Researcher: This site on the mRNA interferase MazF from Chromatiaceae mixes hydrophobic side chains with charged ones and exposed backbone. How does a binder cover the greasy parts without leaving polar groups stripped of water and unpaired? The starting point is a 73-residue minibinder.

The target sequence is: MKCAGQIALTPFPSTDLSGTKRRPVLLIRPASGRFDDWLVCMVSSQLHQAEAEFDEIITLSDPDFEYSGLKTASVLRLSRLAVLDGALLVGSIGSIADTRLQRIRVKLAVWIAARV

The starting binder is: MSAKDIRDAEIMEQVRLILADVIGAVDQWRAEEARRGADPARIRRLEAAFDDALRRMKRLQAENIDFFADGWQ

Co-folded model of the target and the binder:
């Protein structure tokens, strides 16, 4: 059902008590092997917000845009990570290429290990 | 560097530290489970540390909704 590389919809972050607004997130990996929690990053159409050398931009010219479910060029905001309960992941609208997912995972692994 | 940029960087550093704690707790838990003569009390403490890190992450998310909502379409 849920799979890494999928783009899913979520009401998180919920500022609307009605719960009708849903936003895209990229599923990066399960957060643990025991619970249905997922490491995700936010997806944004505001391309100027991309953090250079870190965030991933997916454009209409990229082969995986076609099956991503996104309606416009978007930023996969690796600078906006969250851990979400799987119950908040309403459904998949598409997916990214496996090569992009693996590049993202490497970037995040390096970032987590970095000393500040 | 704006005040917002500084605060955003601080939030992301907290995310990094919490995720490092999650990874560390899981690694130690797996190692302790595999050890001959595994200590049940240590296993319980590591499970509690993982649960605590997850709670801290979810609290950070709830306290900083504007950060996590920023730039969504």
């Amino acid at each position: 059902m849920k799979c890494a590389g999928q783009i899913a919809l979520t009401p998180f972050p919920s500022t609307d008590l009605s719960g009708t607004k849903r936003r895209p997130v990229l599923l990066i990996r399960p957060a643990s092997g025991r619970f249905d929690d997922w490491l995700v990053c936010m997806v944004s159409s505001q391309l100027h917000q991309a953090e250079a050398e870190f965030d991933e931009i997916i454009t209409l010219s990229d082969p995986d845009f076609e099956y991503s479910g996104l309606k416009t060029a978007s930023v996969l905001r690796l600078s906006r990570l969250a851990v979400l309960d799987g119950a908040l992941l309403v459904g998949s609208i598409g997916s990214i290429a496996d090569t992009r997912l693996q590049r993202i995972r490497v970037k995040l692994a390096v970032w987590i290990a970095a000393r500040v | 560097m704006s005040a917002k940029d500084i605060r955003d960087a601080e939030i992301m550093e907290q995310v990094r530290l919490i995720l490092a704690d999650v990874i560390g707790a899981v690694d130690q838990w797996r190692a302790e489970e595999a050890r001959r003569g595994a200590d049940p009390a240590r296993i319980r403490r590591l499970e509690a540390a993982f649960d605590d890190a997850l709670r801290r992450m979810k609290r950070l998310q709830a306290e900083n909704i504007d950060f996590f909502a920023d730039g969504w379409q």

Modeller: Single substitutions let us compare the options, each judged against the working design, meaning the best binder so far. All structures and outcomes here are computed predictions, and none is confirmed by experiment.

Researcher: The first round is F to W at position 68, in the binder's third helix. What happens?

Modeller: It ranks far better and becomes the working design. Phenylalanine rests against the target's F12, M42 and L81. Tryptophan keeps those, reaches R80 and A82, and hydrogen bonds to the L81 backbone. Its larger ring carries an NH donor, which plausibly suits a hydrophobic patch with backbone exposed in it.

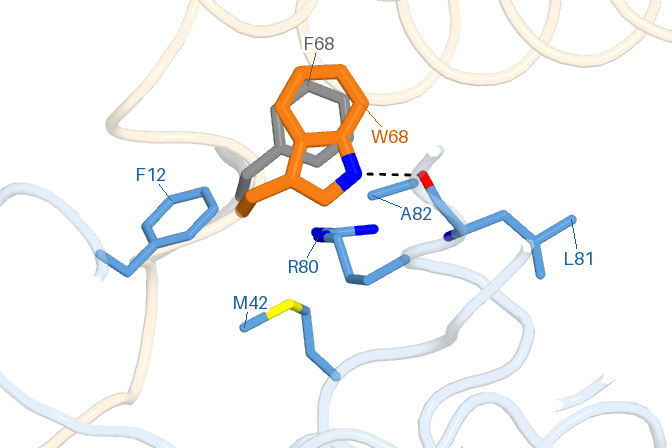
F to W at position 68, with the old side chain gray, the new one orange, and target residues F12, M42, R80, L81 and A82 blue. Each close-up shows one of several predicted models, with close polar atoms joined by dashes; only those that persist from model to model count as bonds in the text.

Researcher: What about Q to V at position 61, in the second helix?

Modeller: That is predicted to bind far worse, so glutamine stays. It lies against target A82 and hydrogen bonds to the backbone of V83, whereas valine only grazes A82. The shorter, nonpolar side chain cannot make that bond, which probably explains much of the loss.

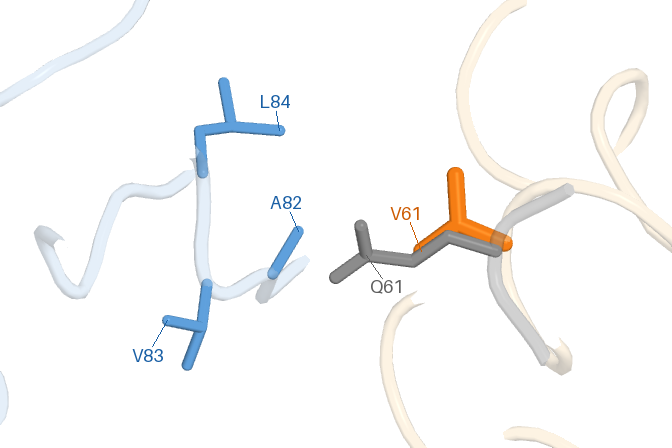
Q to V at position 61, beside target A82, V83 and L84.

Researcher: And Q to H at position 73, in the binder's tail?

Modeller: The ranking is essentially unchanged, and the working design keeps glutamine. Its contact with target Q46 gives way to glancing histidine contacts with R23 and Q46, suggesting that this side chain contributes little.

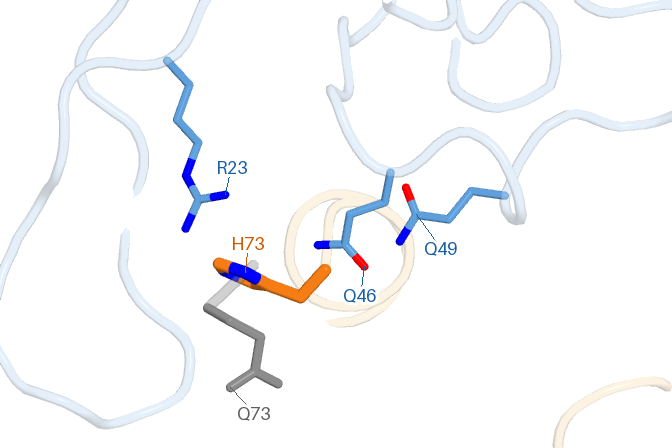
Q to H at position 73, with the old binder laid onto the new pose near target R23, Q46 and Q49.

Researcher: How does F to L at position 67, in the third helix, fare?

Modeller: It is expected to reduce affinity sharply and is dropped. Binder F67 lies along target R80 and hydrogen bonds to it through its own backbone. With leucine, the binder has no reliable predicted placement. A flat ring may support the arginine better than a branched chain does, but there are no new contacts to check that against.

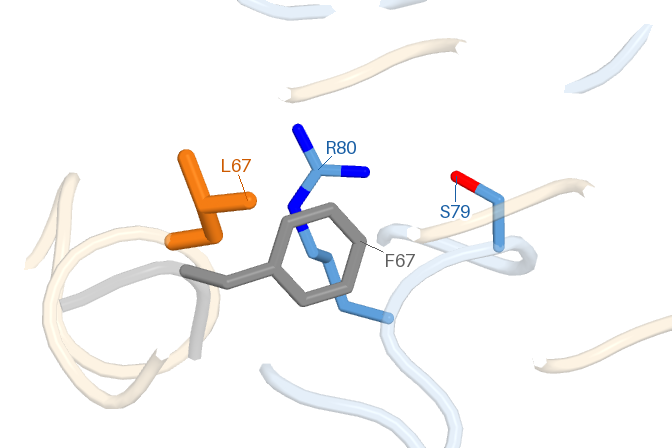
F to L at position 67, with target S79 and R80.

Researcher: What does E to D at position 47, in the second helix, do?

Modeller: It ranks worse, so glutamate remains. Both acids touch target R34, and aspartate even adds a salt bridge to it. Some distant contacts shift, including the loss of a backbone hydrogen bond from binder A69 to target R23, but the local ones do not explain the result.

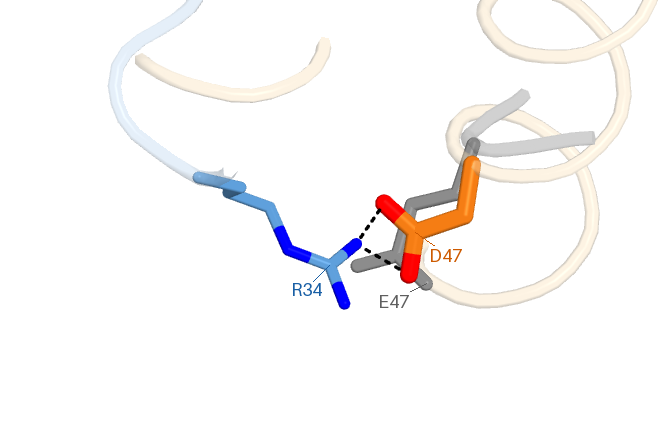
E to D at position 47, next to target R34.

Researcher: The next round is I to L at position 23, in the first helix.

Modeller: Leucine is predicted to boost binding and joins W68 in the working design. Isoleucine touches target I112, while leucine meets R29 and A31 instead. Nearby, binder V22 and V26 gain contacts with target A31 and S32, and binder D27 forms a salt bridge with target R29. Moving the side chain's branch point seems to settle this helix against that stretch.

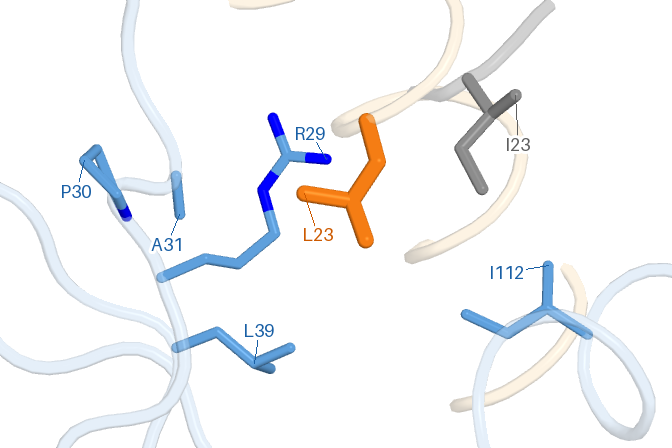
I to L at position 23, among target R29, P30, A31, L39 and I112.

Researcher: In the same helix, what comes of R to F at position 16?

Modeller: The variant ranks far worse and is set aside. Arginine leans on target W111 and I112 and hydrogen bonds to the backbone of I112 and A114, at the end of a target helix. Phenylalanine leaves the binder's position uncertain. It cannot donate those bonds, and its rigid ring may also fit poorly.

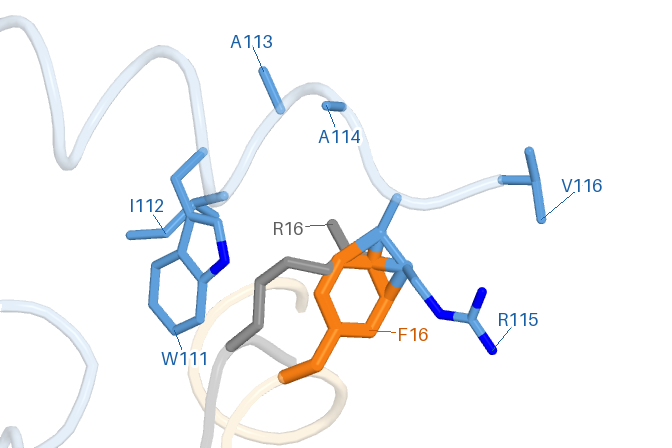
R to F at position 16, with target residues W111 through V116.

Researcher: And F to N at position 50, in the second helix?

Modeller: This is expected to enhance affinity, and it is carried forward. Phenylalanine sits against target G33 and R34, whereas asparagine hydrogen bonds to the backbone of A31. A small amide seems better matched to this loop's exposed backbone. Farther away, binder Q61 and W68 gain contacts with target F12 and P13, respectively.

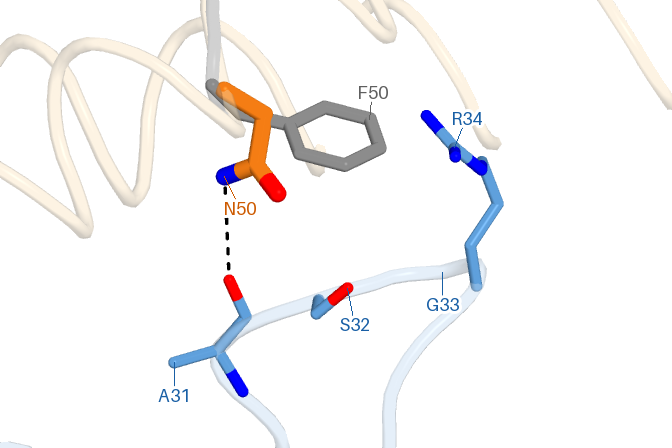
F to N at position 50, beside target A31, S32, G33 and R34.

Researcher: What about W to S at position 29, in the first helix?

Modeller: Serine is predicted to diminish binding, so tryptophan is retained. The large ring reaches target G33, but serine finds no lasting partner, and binder V26 loses touch with target A31. Bulk here may help hold the helix against the loop.

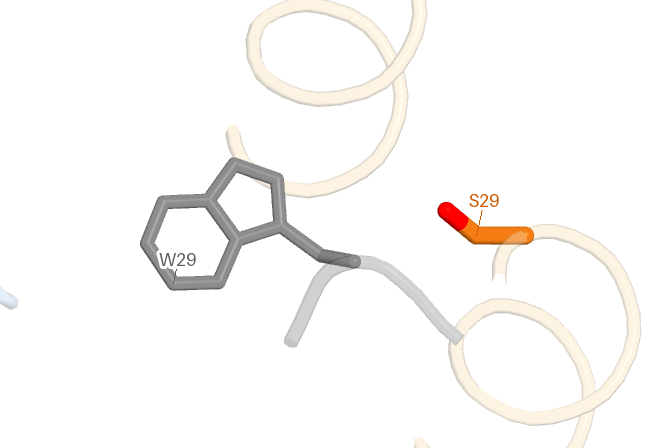
W to S at position 29, with the old binder laid onto the new pose and no target residue close enough to draw.

Researcher: How does R to I at position 16 compare with the working design?

Modeller: It ranks worse, and arginine stays. Isoleucine still touches target W111 and I112 and adds R115, but the backbone hydrogen bonds disappear, as does the salt bridge between binder D8 and target R80. Hydrophobic contact alone apparently cannot replace what arginine's polar tip supplies.

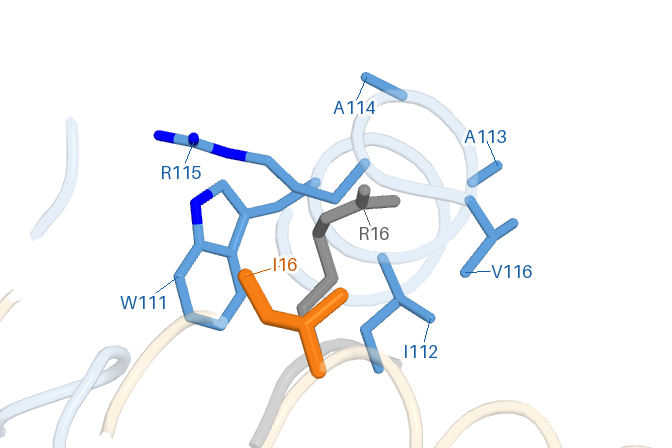
R to I at position 16, with target residues W111 through V116.

Researcher: What follows from N to L at position 50?

Modeller: A large reduction in affinity is expected, so the working design keeps asparagine. Leucine touches target S32 but gives up the bond to A31, and binder Q61, W68 and W72 lose contacts around target F12 and P13. Since leucine is close to asparagine in size, and phenylalanine also ranks below asparagine, the hydrogen bond probably matters more than smallness.

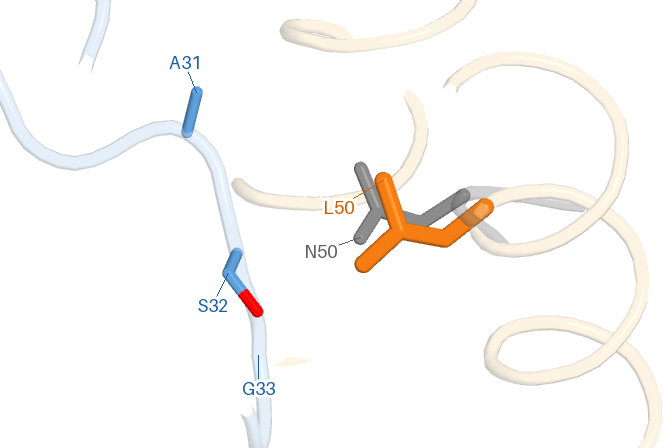
N to L at position 50, near target A31, S32 and G33.

Researcher: This round is K to Y at position 58, in the second helix.

Modeller: Predicted binding is about the same, and lysine is kept. Its salt bridge with target D37 becomes a hydrogen bond from tyrosine, which also meets V83 and L84 and bonds to the D85 backbone. Meanwhile binder D51 loses its salt bridge with target R34. The gains and losses may simply cancel.

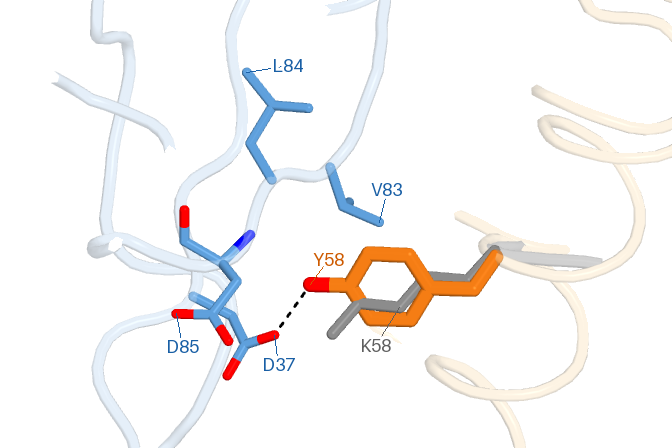
K to Y at position 58, with target D37, V83, L84 and D85.

Researcher: What does W to F at position 68 do in the present working design?

Modeller: Restoring phenylalanine ranks worse, so tryptophan remains. The smaller ring only brushes target P13, M42, L81 and A82, losing F12, R80 and the hydrogen bond to L81. The preference agrees with the first round, now with binder L23 and N50 in place.

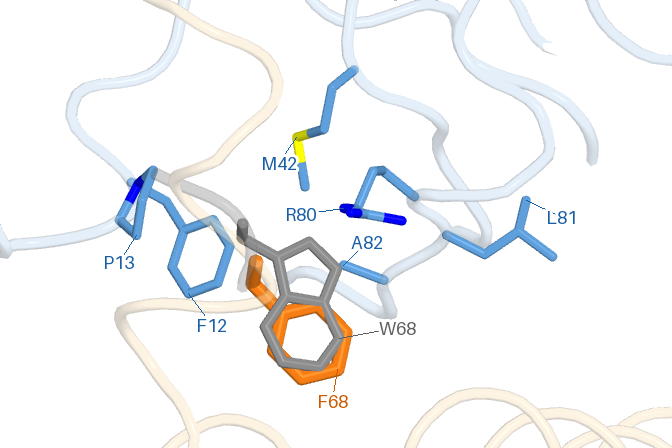
W to F at position 68, among target F12, P13, M42, R80, L81 and A82.

Researcher: And W to S at position 68?

Modeller: Serine is predicted to bind far worse and is not adopted. No dependable arrangement of the complex emerges. Although serine can hydrogen bond, it is presumably too short to reach the target's L81 backbone or cover the surface around F12 and M42 as tryptophan does.

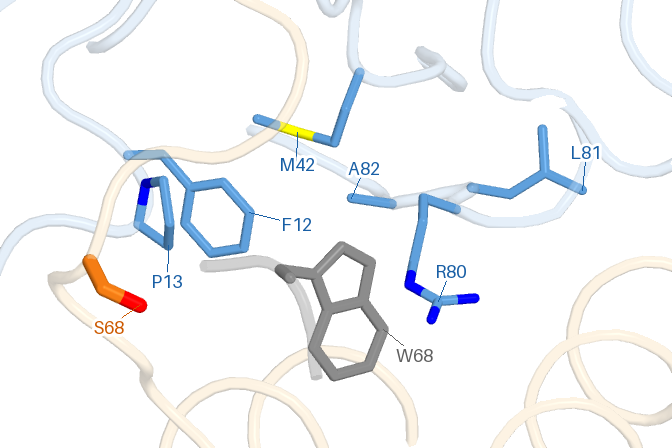
W to S at position 68, with the variant laid onto the earlier design's pose by target F12, P13, M42, R80, L81 and A82.

Researcher: What happens with L to E at position 23?

Modeller: It ranks far worse, leaving leucine in place. Leucine rests against target R29, so an acid might seem a natural partner, yet the glutamate variant cannot be placed with confidence. Both isoleucine and leucine find nonpolar contacts here, which suggests a sheltered spot where a charge is costly to bury.

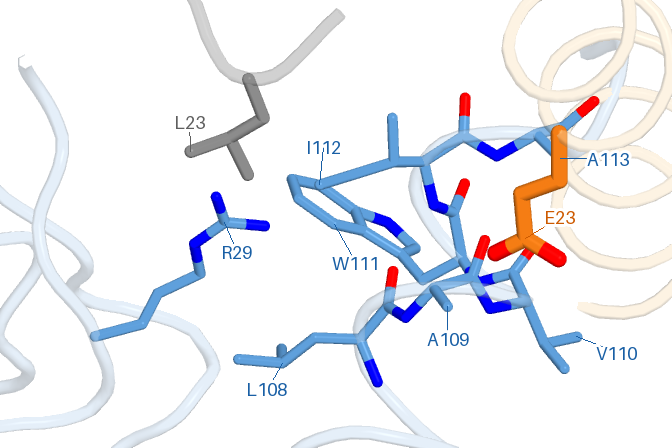
L to E at position 23, with the variant laid onto the earlier design's pose near target R29 and L108 through A113.

Researcher: How about W to M at position 68?

Modeller: Methionine is predicted to diminish binding greatly, so tryptophan stays. It only skims target F12, M42 and L81, without the backbone hydrogen bond, and binder Q61, I65 and W72 lose contacts with target F12 or P13. Hydrophobicity alone seems insufficient without a broad ring and its donor.

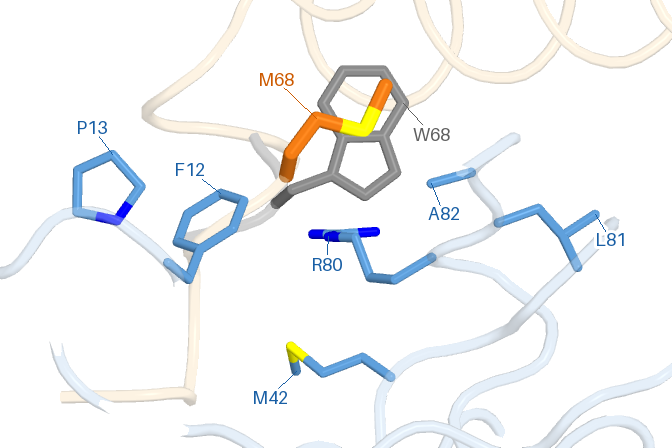
W to M at position 68, with target F12, P13, M42, R80, L81 and A82.

Researcher: And Q to L at position 61?

Modeller: That ranks far worse, and glutamine is retained. Glutamine touches target F12 and A82 while bonding to the V83 backbone, but leucine yields no trustworthy bound structure. With both valine and the larger leucine faring badly, the missing amide is the likeliest cause.

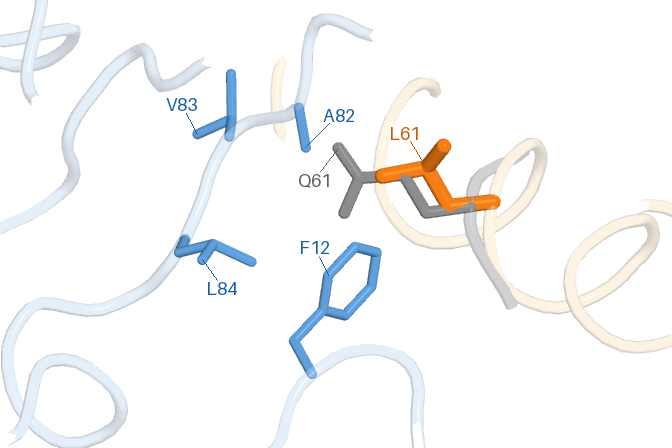
Q to L at position 61, with the variant laid onto the earlier design's pose beside target F12, A82, V83 and L84.

Researcher: Which design ranks best overall?

Modeller: The one combining F to W at position 68, I to L at position 23 and F to N at position 50. It ranks far better than the start, and its interface is predicted with confidence.

Its sequence is: MSAKDIRDAEIMEQVRLILADVLGAVDQWRAEEARRGADPARIRRLEAANDDALRRMKRLQAENIDFWADGWQ

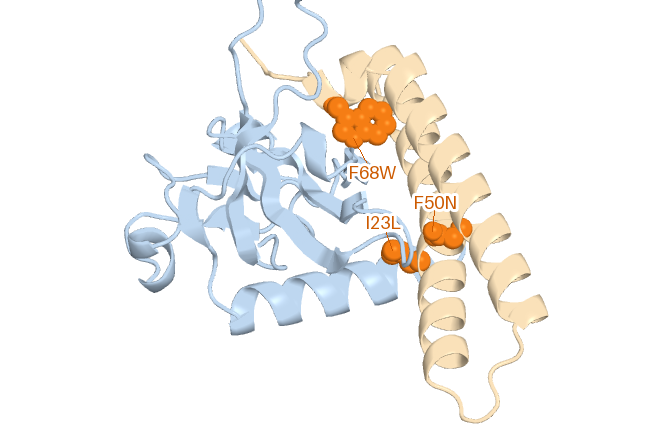
The whole final complex, with the target pale blue, the binder pale orange and the side chains that differ from the start as orange spheres.

Researcher: So what does this target want from a binder?

Modeller: The predictions favor side chains that cover its surface while pairing with its backbone. At binder position 68 that means tryptophan, spanning the target's F12 and M42 patch and bonding to L81. They also favor glutamine at 61 for the backbone of target V83, asparagine at 50 for that of A31, and arginine at 16 for those of I112 and A114. In support, they prefer phenylalanine at 67 against target R80, leucine at 23 against R29 and tryptophan at 29 by G33. Glutamate outranks aspartate at 47 for unclear reasons, while 58 and 73 each tolerate the one alternative tried.

The predictions disfavor hydrophobic replacements at 16, 50 and 61, smaller side chains at 29, 67 and 68, and an acid at 23. An added contact or salt bridge does not by itself make a design rank better.